Changing a nanobody against an anti-sigma factor antagonist, one residue at a time

The target was an anti-sigma factor antagonist from the bacterium Actinacidiphila alni, or possibly one domain of that protein. The site lay across two helical stretches and their neighbouring loops.

Target sequence: MSESMSMVSGEASGDVAILAPEGELDHVTTPGFYNSATAALETHSLLVLDLSGLEFCDSTGLNALLRLQRRAKEAGGSIALVAPSQQVVLLLRMTATEQSLPVYDSRDQAVEAMRGRTNS

The binder was a nanobody of 115 residues, with three variable loops, CDR1 to CDR3, on a framework. Residues are numbered sequentially along each chain, with no antibody scheme applied.

Starting nanobody: QVQLQESGGGLVQAGGSLRLSCAASGSISDTGLLTWYRQAPGKQREWVATMIGGTRLEYASSVEGRFTLSRDNAKNTVYLQMNSLKPEDTAVYYCNLLQDFDSYWGQGTQVTVSS

The predicted pose of the binder on its target:
């Protein structure tokens, strides 16, 4: 069911949405995840993707993360990852996208960093 | 737009070698990620190895030192050389190309390692 994927609109206030997929991001599950994430980006400029519940992410899932980052940047926002697997970190490092797709250990760190980056 | 075809699978005794091929119908870009995955019956699909641009290589710890990626640019083909095969390497092996924000999969090739 969709219970394993949830959106949290503004953990404390409006600009940051949190989406926490669980299980797998692969050819079967990625379209649903992508649709949820793009919907969140329609109402929030900042998106935290908590990957701590992901057991597996293949190249289809990785591609979706890259596409989400591009979409967020085009809309003037950003995304951040929380607790991605070592495989995801290695692949991000290989693509040199690590600088444009920041990674944090916890949701709190990610939210603080994203709000600090938009603080005027 | 890119089609991938795996080949080179088969039955081999433990300790043996196989070379898998992933042939692409078009050019593989310098920023394209070509990745091998494998899936044994009843198990989750597992990452094996990834190549970018023919020079950046990463391997899963379970295969490091035994498997080697290489590329033949003239044939638009990436190879996975598998040495010192173990029964645990038995799986369907899939190649994937992530390029220009698209993900392309082959249909897979069976590798069976008998003891």
């Amino acid at each position: 069911m969709s219970e394993s994927m949830s959106m949290v609109s503004g953990e404390a206030s409006g600009d940051v949405a949190i989406l926490a997929p669980e299980g797998e991001l692969d050819h079967v599950t990625t379209p649903g995840f992508y649709n949820s994430a793009t919907a969140a980006l329609e109402t929030h400029s900042l998106l935290v993707l908590d990957l701590s519940g992901l057991e597996f992410c293949d190249s289809t899932g990785l591609n979706a993360l890259l596409r989400l980052q591009r979409r967020a940047k085009e809309a003037g926002g950003s995304i951040a990852l929380v607790a991605p697997s070592q495989q995801v970190v290695l692949l991000l490092r290989m693509t040199a996208t690590e600088q444009s797709l920041p990674v944090y250990d916890s949701r709190d760190q990610a939210v603080e960093a994203m709000r600090g980056r938009t603080n005027s | 737009q890119v089609q991938l075809q795996e080949s080179g699978g088969g039955l081999v005794q433990a300790g043996g070698s196989l070379r898998l091929s992933c042939a692409a119908s078009g050019s593989i870009s310098d920023t394209g990620l070509l990745t091998w995955y494998r899936q044994a019956p009843g198990k989750q699909r597992e990452w094996v190895a990834t190549m970018i641009g023919g020079t950046r290589l990463e391997y899963a710890s379970s295969v490091e030192g035994r498997f080697t990626l290489s590329r033949d640019n003239a044939k638009n083909t990436v190879y996975l050389q598998m040495n010192s095969l173990k029964p645990e390497d038995t799986a369907v092996y899939y190649c994937n190309l992530l390029q220009d924000f698209d993900s392309y999969w082959g249909q897979g090739t069976q590798v069976t390692v008998s003891s």

Each mutant carried one substitution and was compared with the running best, initially this starting design. All structures and outcomes were computed, not measured, with each effect judged at the modelled interface.

Mutant 1. F101→S replaced an aromatic ring in the binder's CDR3 with a small polar side chain. The starting design had no reliable placement on the target, so F101 had no contacts that could be trusted. The predicted effect was negative. The mutant was not reliably placed either, and although losing the ring removed surface that might have been buried, no contact could confirm that explanation.

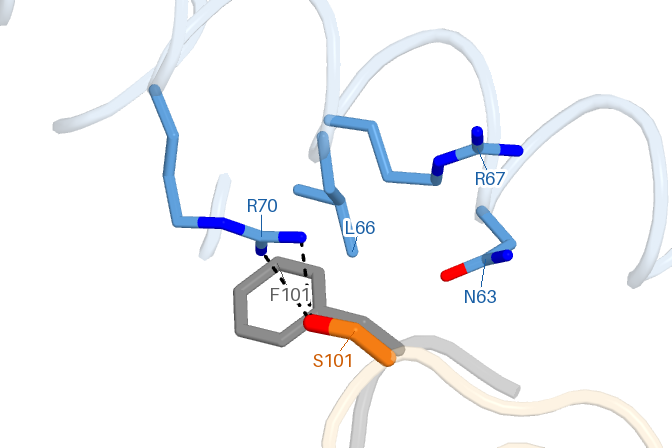
Binder substitution F101→S near target N63, L66, R67 and R70, with the old side chain gray, the new one orange and target residues blue. Dashes in these pictures mark polar contacts in a single prediction; the discussion ignores those that don't recur across predictions.

Mutant 2. L33→V shortened a hydrophobic side chain in CDR1, where the leucine had no established partner. This had a negative predicted effect. Valine is shorter and branches closer to the backbone, but with the docking still uncertain, neither property could be tied to the result.

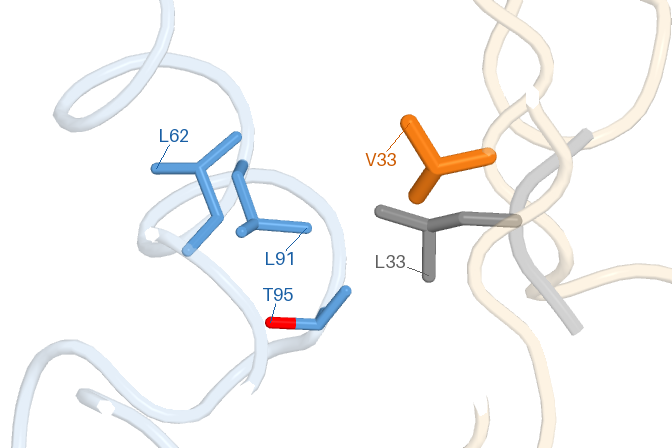
Binder substitution L33→V, shown with target L62, L91 and T95.

Mutant 3. R56→I exchanged a long, positively charged CDR2 residue, whose contacts were unknown, for a compact hydrophobic one. The prediction came out negative. The nanobody still lacked a dependable position, leaving no way to tell whether charge or length had mattered.

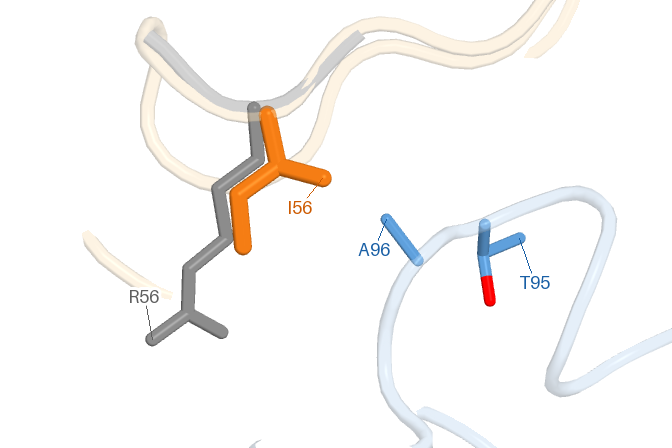
Binder substitution R56→I with target T95 and A96, the old binder overlaid on the new pose.

Mutant 4. L33→F put an aromatic ring in place of the CDR1 leucine, which still had no known contacts. Its predicted effect was negative, and no trustworthy complex emerged. Both a smaller and a larger hydrophobic residue had now fared worse than leucine, perhaps reflecting a preference for its size and shape.

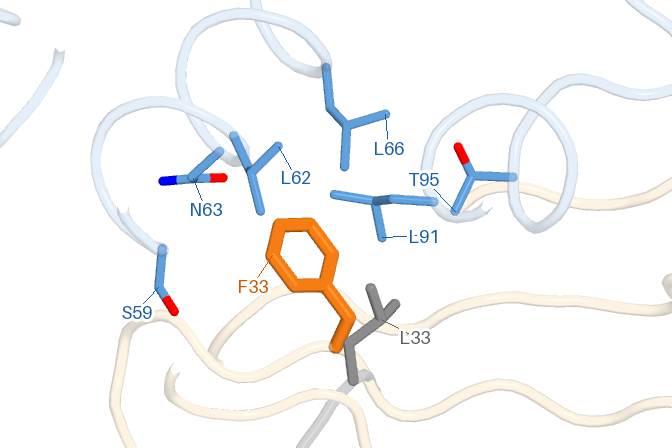
Binder substitution L33→F among target S59, L62, N63, L66, L91 and T95.

Mutant 5. E58→W replaced an acidic CDR2 residue with the largest aromatic side chain. What the glutamate touched in the starting design could not be determined. The effect was predicted to be negative. Tryptophan offers a broad surface for packing, but it did not settle the nanobody onto the target, and there were no reliable contacts to explain the decline.

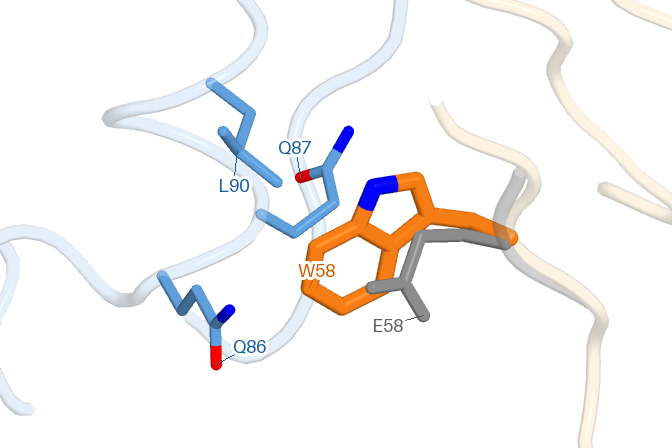
Binder substitution E58→W with target Q86, Q87 and L90, the old binder overlaid on the new pose.

Mutant 6. L98→H introduced a polar ring into CDR3, replacing a leucine with no assignable partner. A negative predicted effect followed, and the binding mode stayed unresolved. Histidine generally needs hydrogen-bond partners when buried, which leucine does not, though that was only a possible reason here.

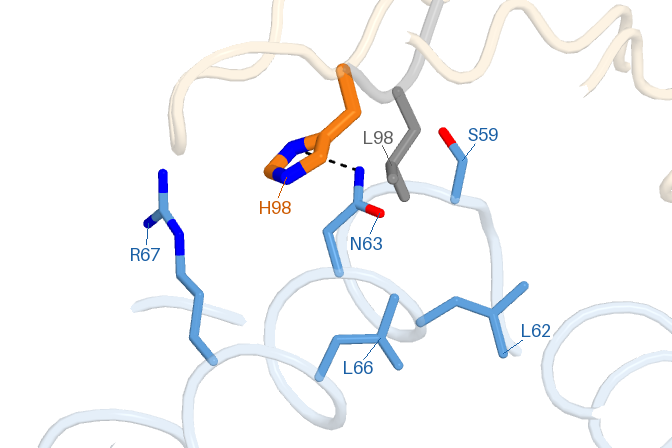
Binder substitution L98→H beside target S59, L62, N63, L66 and R67.

Mutant 7. T50→D placed a negative charge in CDR2, where the threonine's contacts were likewise unknown. The predicted effect was negative, so the starting design remained the running best. Aspartate is costly to bury without a partner, but the model was too uncertain to show whether that had happened.

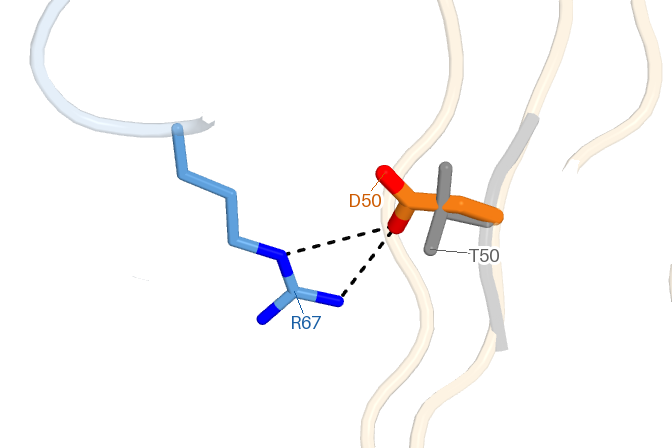
Binder substitution T50→D with target R67, the old binder overlaid on the new pose.

Mutant 8. S103→D placed a negative charge in CDR3, replacing a serine with no established contact. The predicted effect was large and positive, and this mutant became the running best. The nanobody now had a confidently modelled position, in which D103 hydrogen-bonded to target T60 and packed against it. T60 lies near the start of a helix, where exposed backbone NH groups and a partial positive charge often suit a carboxylate. Aspartate probably supplied an anchor that the shorter, neutral serine could not.

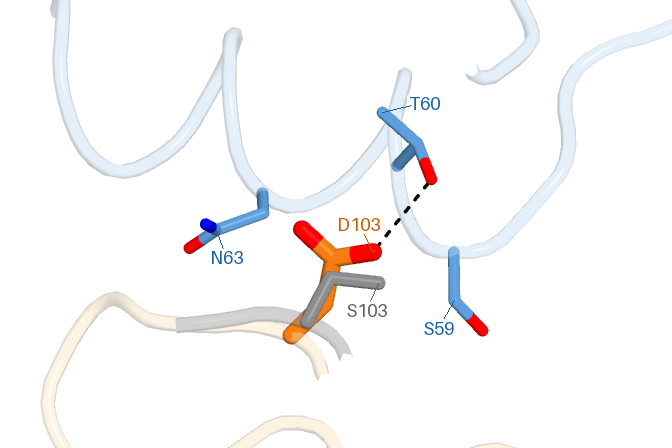
Binder substitution S103→D next to target S59, T60 and N63.

Mutant 9. T35→I made a small CDR1 residue bulkier and removed its hydroxyl. The threonine had only grazed target S59. The prediction showed a large negative effect. Isoleucine also made just marginal contact with S59, but its surroundings changed: binder Y37 lost its hydrogen bond to that serine, and binder T50 lost its packing on target L91. A new hydrogen bond from binder D103 to S59 did not make up the difference. The substitution seemed to have disturbed its neighbours, suggesting that a residue with little direct contact can still shape the fit.

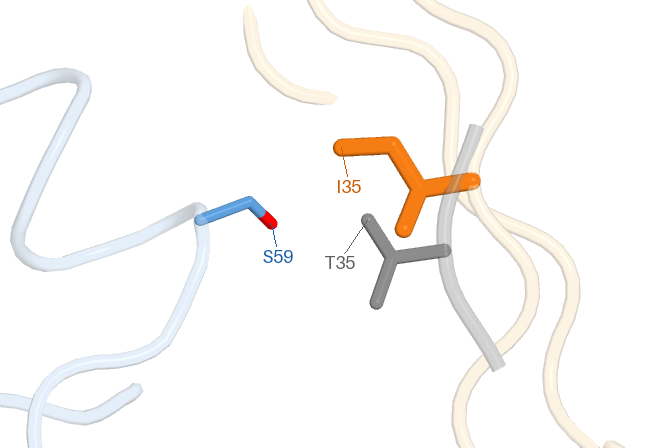
Binder substitution T35→I beside target S59.

Mutant 10. N96→R put a long, charged side chain at the base of CDR3. The asparagine had both hydrogen-bonded to target S59 and packed against it. The predicted effect was strongly negative, and the nanobody could no longer be placed with confidence. Arginine was probably too large for a position so close to the target, even with the acidic target residue D58 nearby.

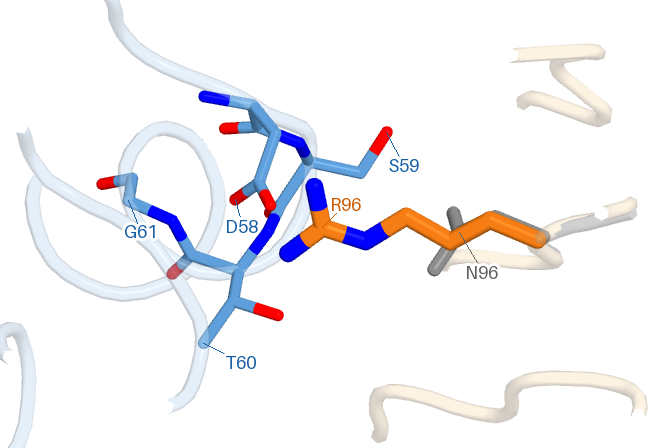
Binder substitution N96→R overlaid on the earlier pose, with target D58, S59, T60 and G61.

Mutant 11. F101→Y added a hydroxyl to the CDR3 ring. In the running best, F101 lay against target L66, R67 and R70, while its backbone hydrogen-bonded to target N63. The predicted effect was positive, and Y101 was carried forward alongside D103. Tyrosine kept all of those contacts, and framework residue W47 gained packing on target L91. An aromatic ring suits a surface made of leucine and the long stems of arginines, but both residues provided one. The hydroxyl formed no new hydrogen bond, so the local contacts did not explain the gain.

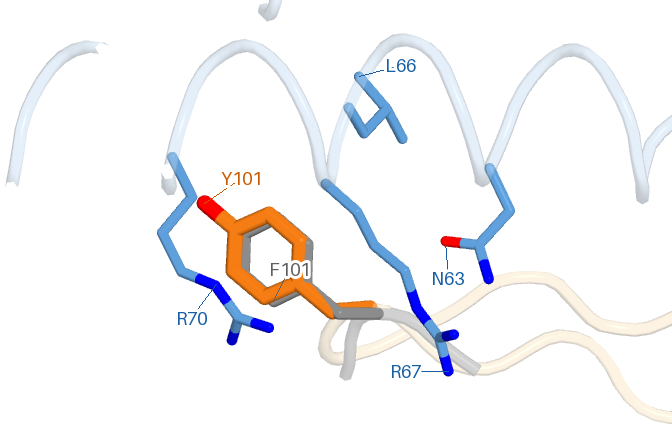
Binder substitution F101→Y against target N63, L66, R67 and R70.

Mutant 12. I52→K replaced a branched hydrophobic CDR2 residue with a flexible, positively charged one. The isoleucine had packed against target M94. This gave a positive predicted effect, and the running best now carried K52, Y101 and D103. Lysine kept the packing and added a hydrogen bond to the backbone of M94, while binder N96 picked up packing on target S59. M94 sits at the end of a helix, where backbone carbonyls are often free. Lysine probably suited it by laying its carbon chain along the methionine and offering its amine to the carbonyl.

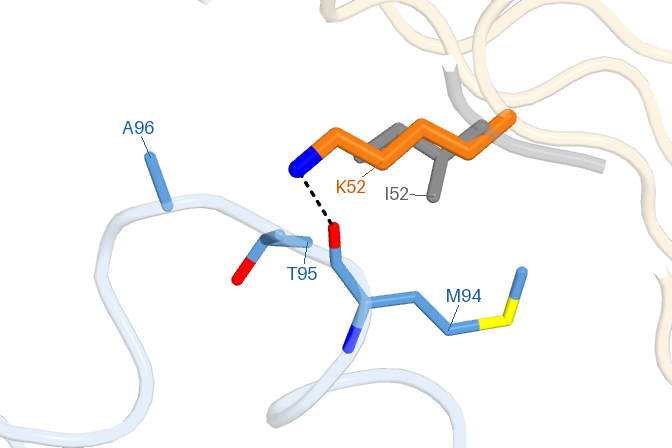
Binder substitution I52→K near target M94, T95 and A96.

Mutant 13. D102→E lengthened an acidic CDR3 side chain by one carbon. The aspartate had only brushed target N63. The predicted effect was neutral, and D102 stayed. Glutamate made the same faint contact, so its extra reach apparently found nothing useful.

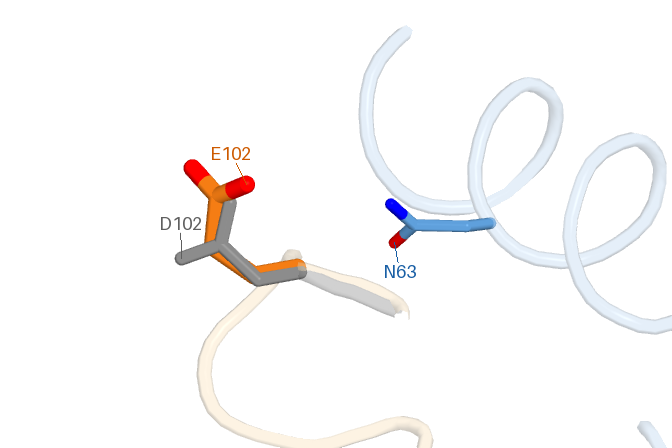
Binder substitution D102→E beside target N63.

Mutant 14. N96→T shortened the CDR3 residue that hydrogen-bonded to and packed on target S59. The prediction was essentially unchanged, and the running best kept N96. Threonine hardly reached S59, and binder Y37 also lost its hydrogen bond to it. However, binder D103 and W105 each gained a hydrogen bond to S59, with D103 packing against it too. The serine appeared able to trade partners, which would explain why this position tolerated a small polar residue although it had not tolerated arginine.

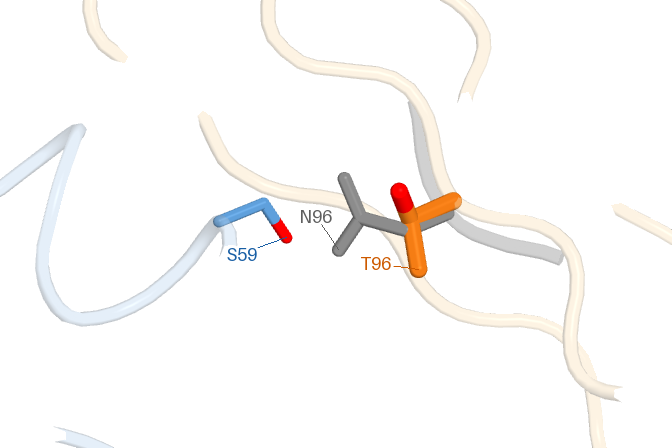
Binder substitution N96→T next to target S59.

Mutant 15. T31→S removed a methyl group from a CDR1 residue that had no persistent contact with the target. There was no appreciable predicted effect, and T31 was retained. Serine made no lasting contact either, as might be expected of a conservative change away from the interface.

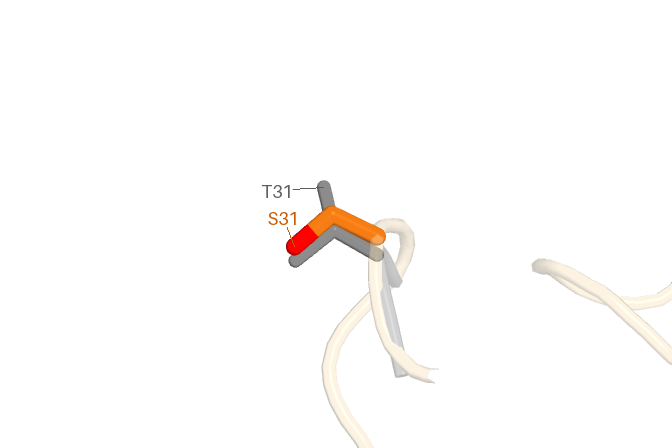
Binder substitution T31→S, with no target residue close enough to be drawn.

Mutant 16. R56→Y exchanged the CDR2 arginine, which in the running best rested against target M94, for an uncharged aromatic residue. The predicted effect was negligible, so R56 remained. Tyrosine packed on the same methionine. Its ring probably stood in for the arginine's stem, suggesting that positive charge was not essential here.

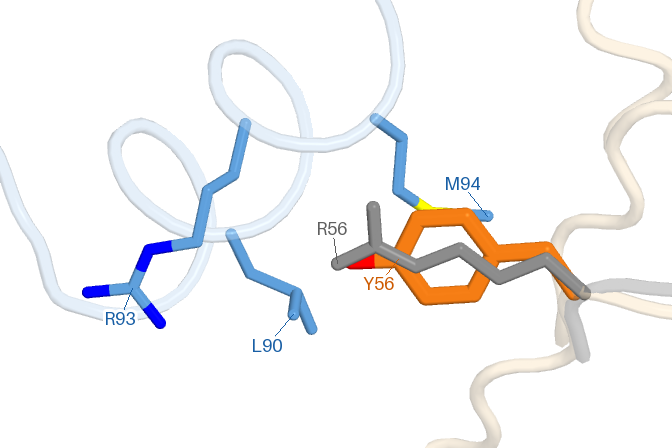
Binder substitution R56→Y with target L90, R93 and M94.

Mutant 17. R56→K kept the positive charge but removed the flat guanidinium end of the side chain that packed on target M94. Predicted binding stayed about level, and the substitution was not adopted. Lysine made only glancing contact with M94, so that packing seemed to contribute little. The position accepted arginine, tyrosine and lysine alike, although isoleucine had been unfavorable in the starting design.

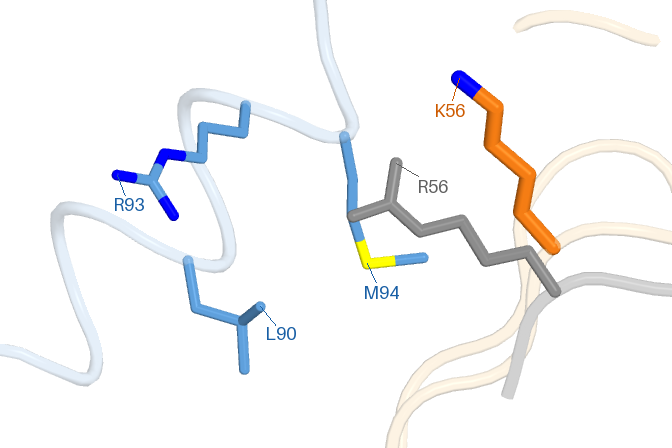
Binder substitution R56→K with target L90, R93 and M94.

Mutant 18. T35→E introduced a longer, acidic side chain at the CDR1 position that lightly touched target S59. Its predicted effect was large and negative, and the model lost its well-defined docking. Isoleucine and glutamate differ greatly in polarity, yet both are larger than threonine and both did badly. Limited room was the simplest shared explanation, with a buried charge possibly adding to the cost here.

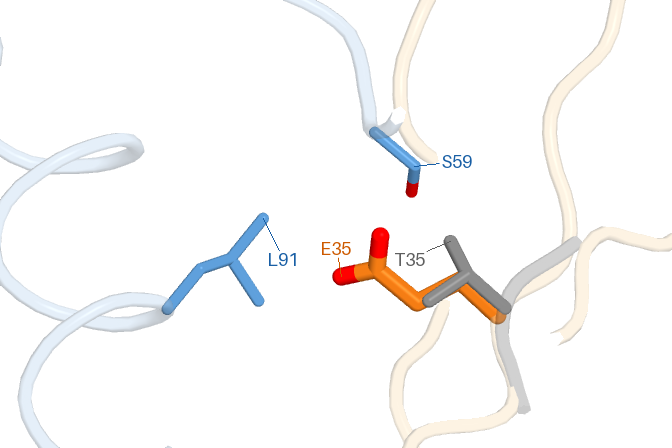
Binder substitution T35→E overlaid on the earlier pose, with target S59 and L91.

Mutant 19. Y101→F removed the hydroxyl from the CDR3 ring, this time with K52 present. The tyrosine had packed on target L66, R67 and R70 and made a backbone hydrogen bond to target N63. The predicted effect was neutral, and Y101 was kept. Phenylalanine preserved every one of those contacts. The earlier advantage of tyrosine may therefore have depended on the rest of the design, and the ring looked more important than the hydroxyl.

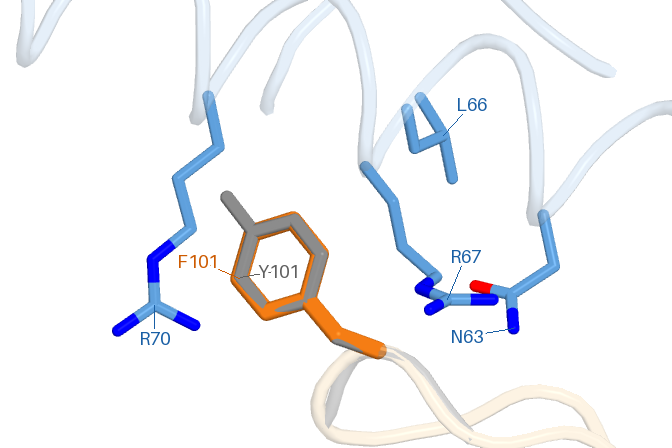
Binder substitution Y101→F against target N63, L66, R67 and R70.

The best design overall was mutant 12, carrying I52→K + F101→Y + S103→D. Its predicted binding was far better than that of the starting nanobody, and its interface was modelled with confidence.

Final nanobody: QVQLQESGGGLVQAGGSLRLSCAASGSISDTGLLTWYRQAPGKQREWVATMKGGTRLEYASSVEGRFTLSRDNAKNTVYLQMNSLKPEDTAVYYCNLLQDYDDYWGQGTQVTVSS

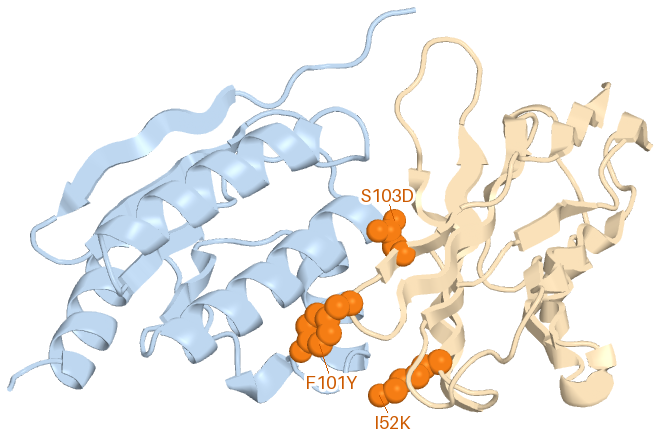
The whole final complex, with the target pale blue, the binder pale orange and the side chains changed by I52→K + F101→Y + S103→D as orange spheres.

The predictions favored, above all, a close polar fit around target S59 and T60. Aspartate at binder position 103 gave the only large gain. Binder W105 also hydrogen-bonded to T60, while binder Y37 and N96 did so to S59. Next to this cluster, framework R45 formed a salt bridge with target D58 and joined framework Q44 in packing on target F56. These framework residues were never varied, so their importance rested on modelled contacts alone.

Further along that helix, the predictions favored an aromatic ring at binder position 101, either tyrosine or phenylalanine, against target L66, R67 and R70, and leucine at binder position 98 against target L62 and N63. The other helix offered a largely hydrophobic patch at L90, L91 and M94, covered by binder W47, T50, L33 and the side chain of E58. At its end, lysine at binder position 52 was preferred to isoleucine, probably because it could both pack on target M94 and bond to its backbone.

Binder positions 31, 56 and 102 allowed some freedom. The substitutions L33→V, L33→F, T50→D, R56→I, E58→W, L98→H and F101→S were disfavored, though only in a design with no dependable pose. The clearest thing to avoid was extra bulk facing target S59: the predictions favored threonine at binder position 35 and a small polar residue, asparagine or threonine, at binder position 96.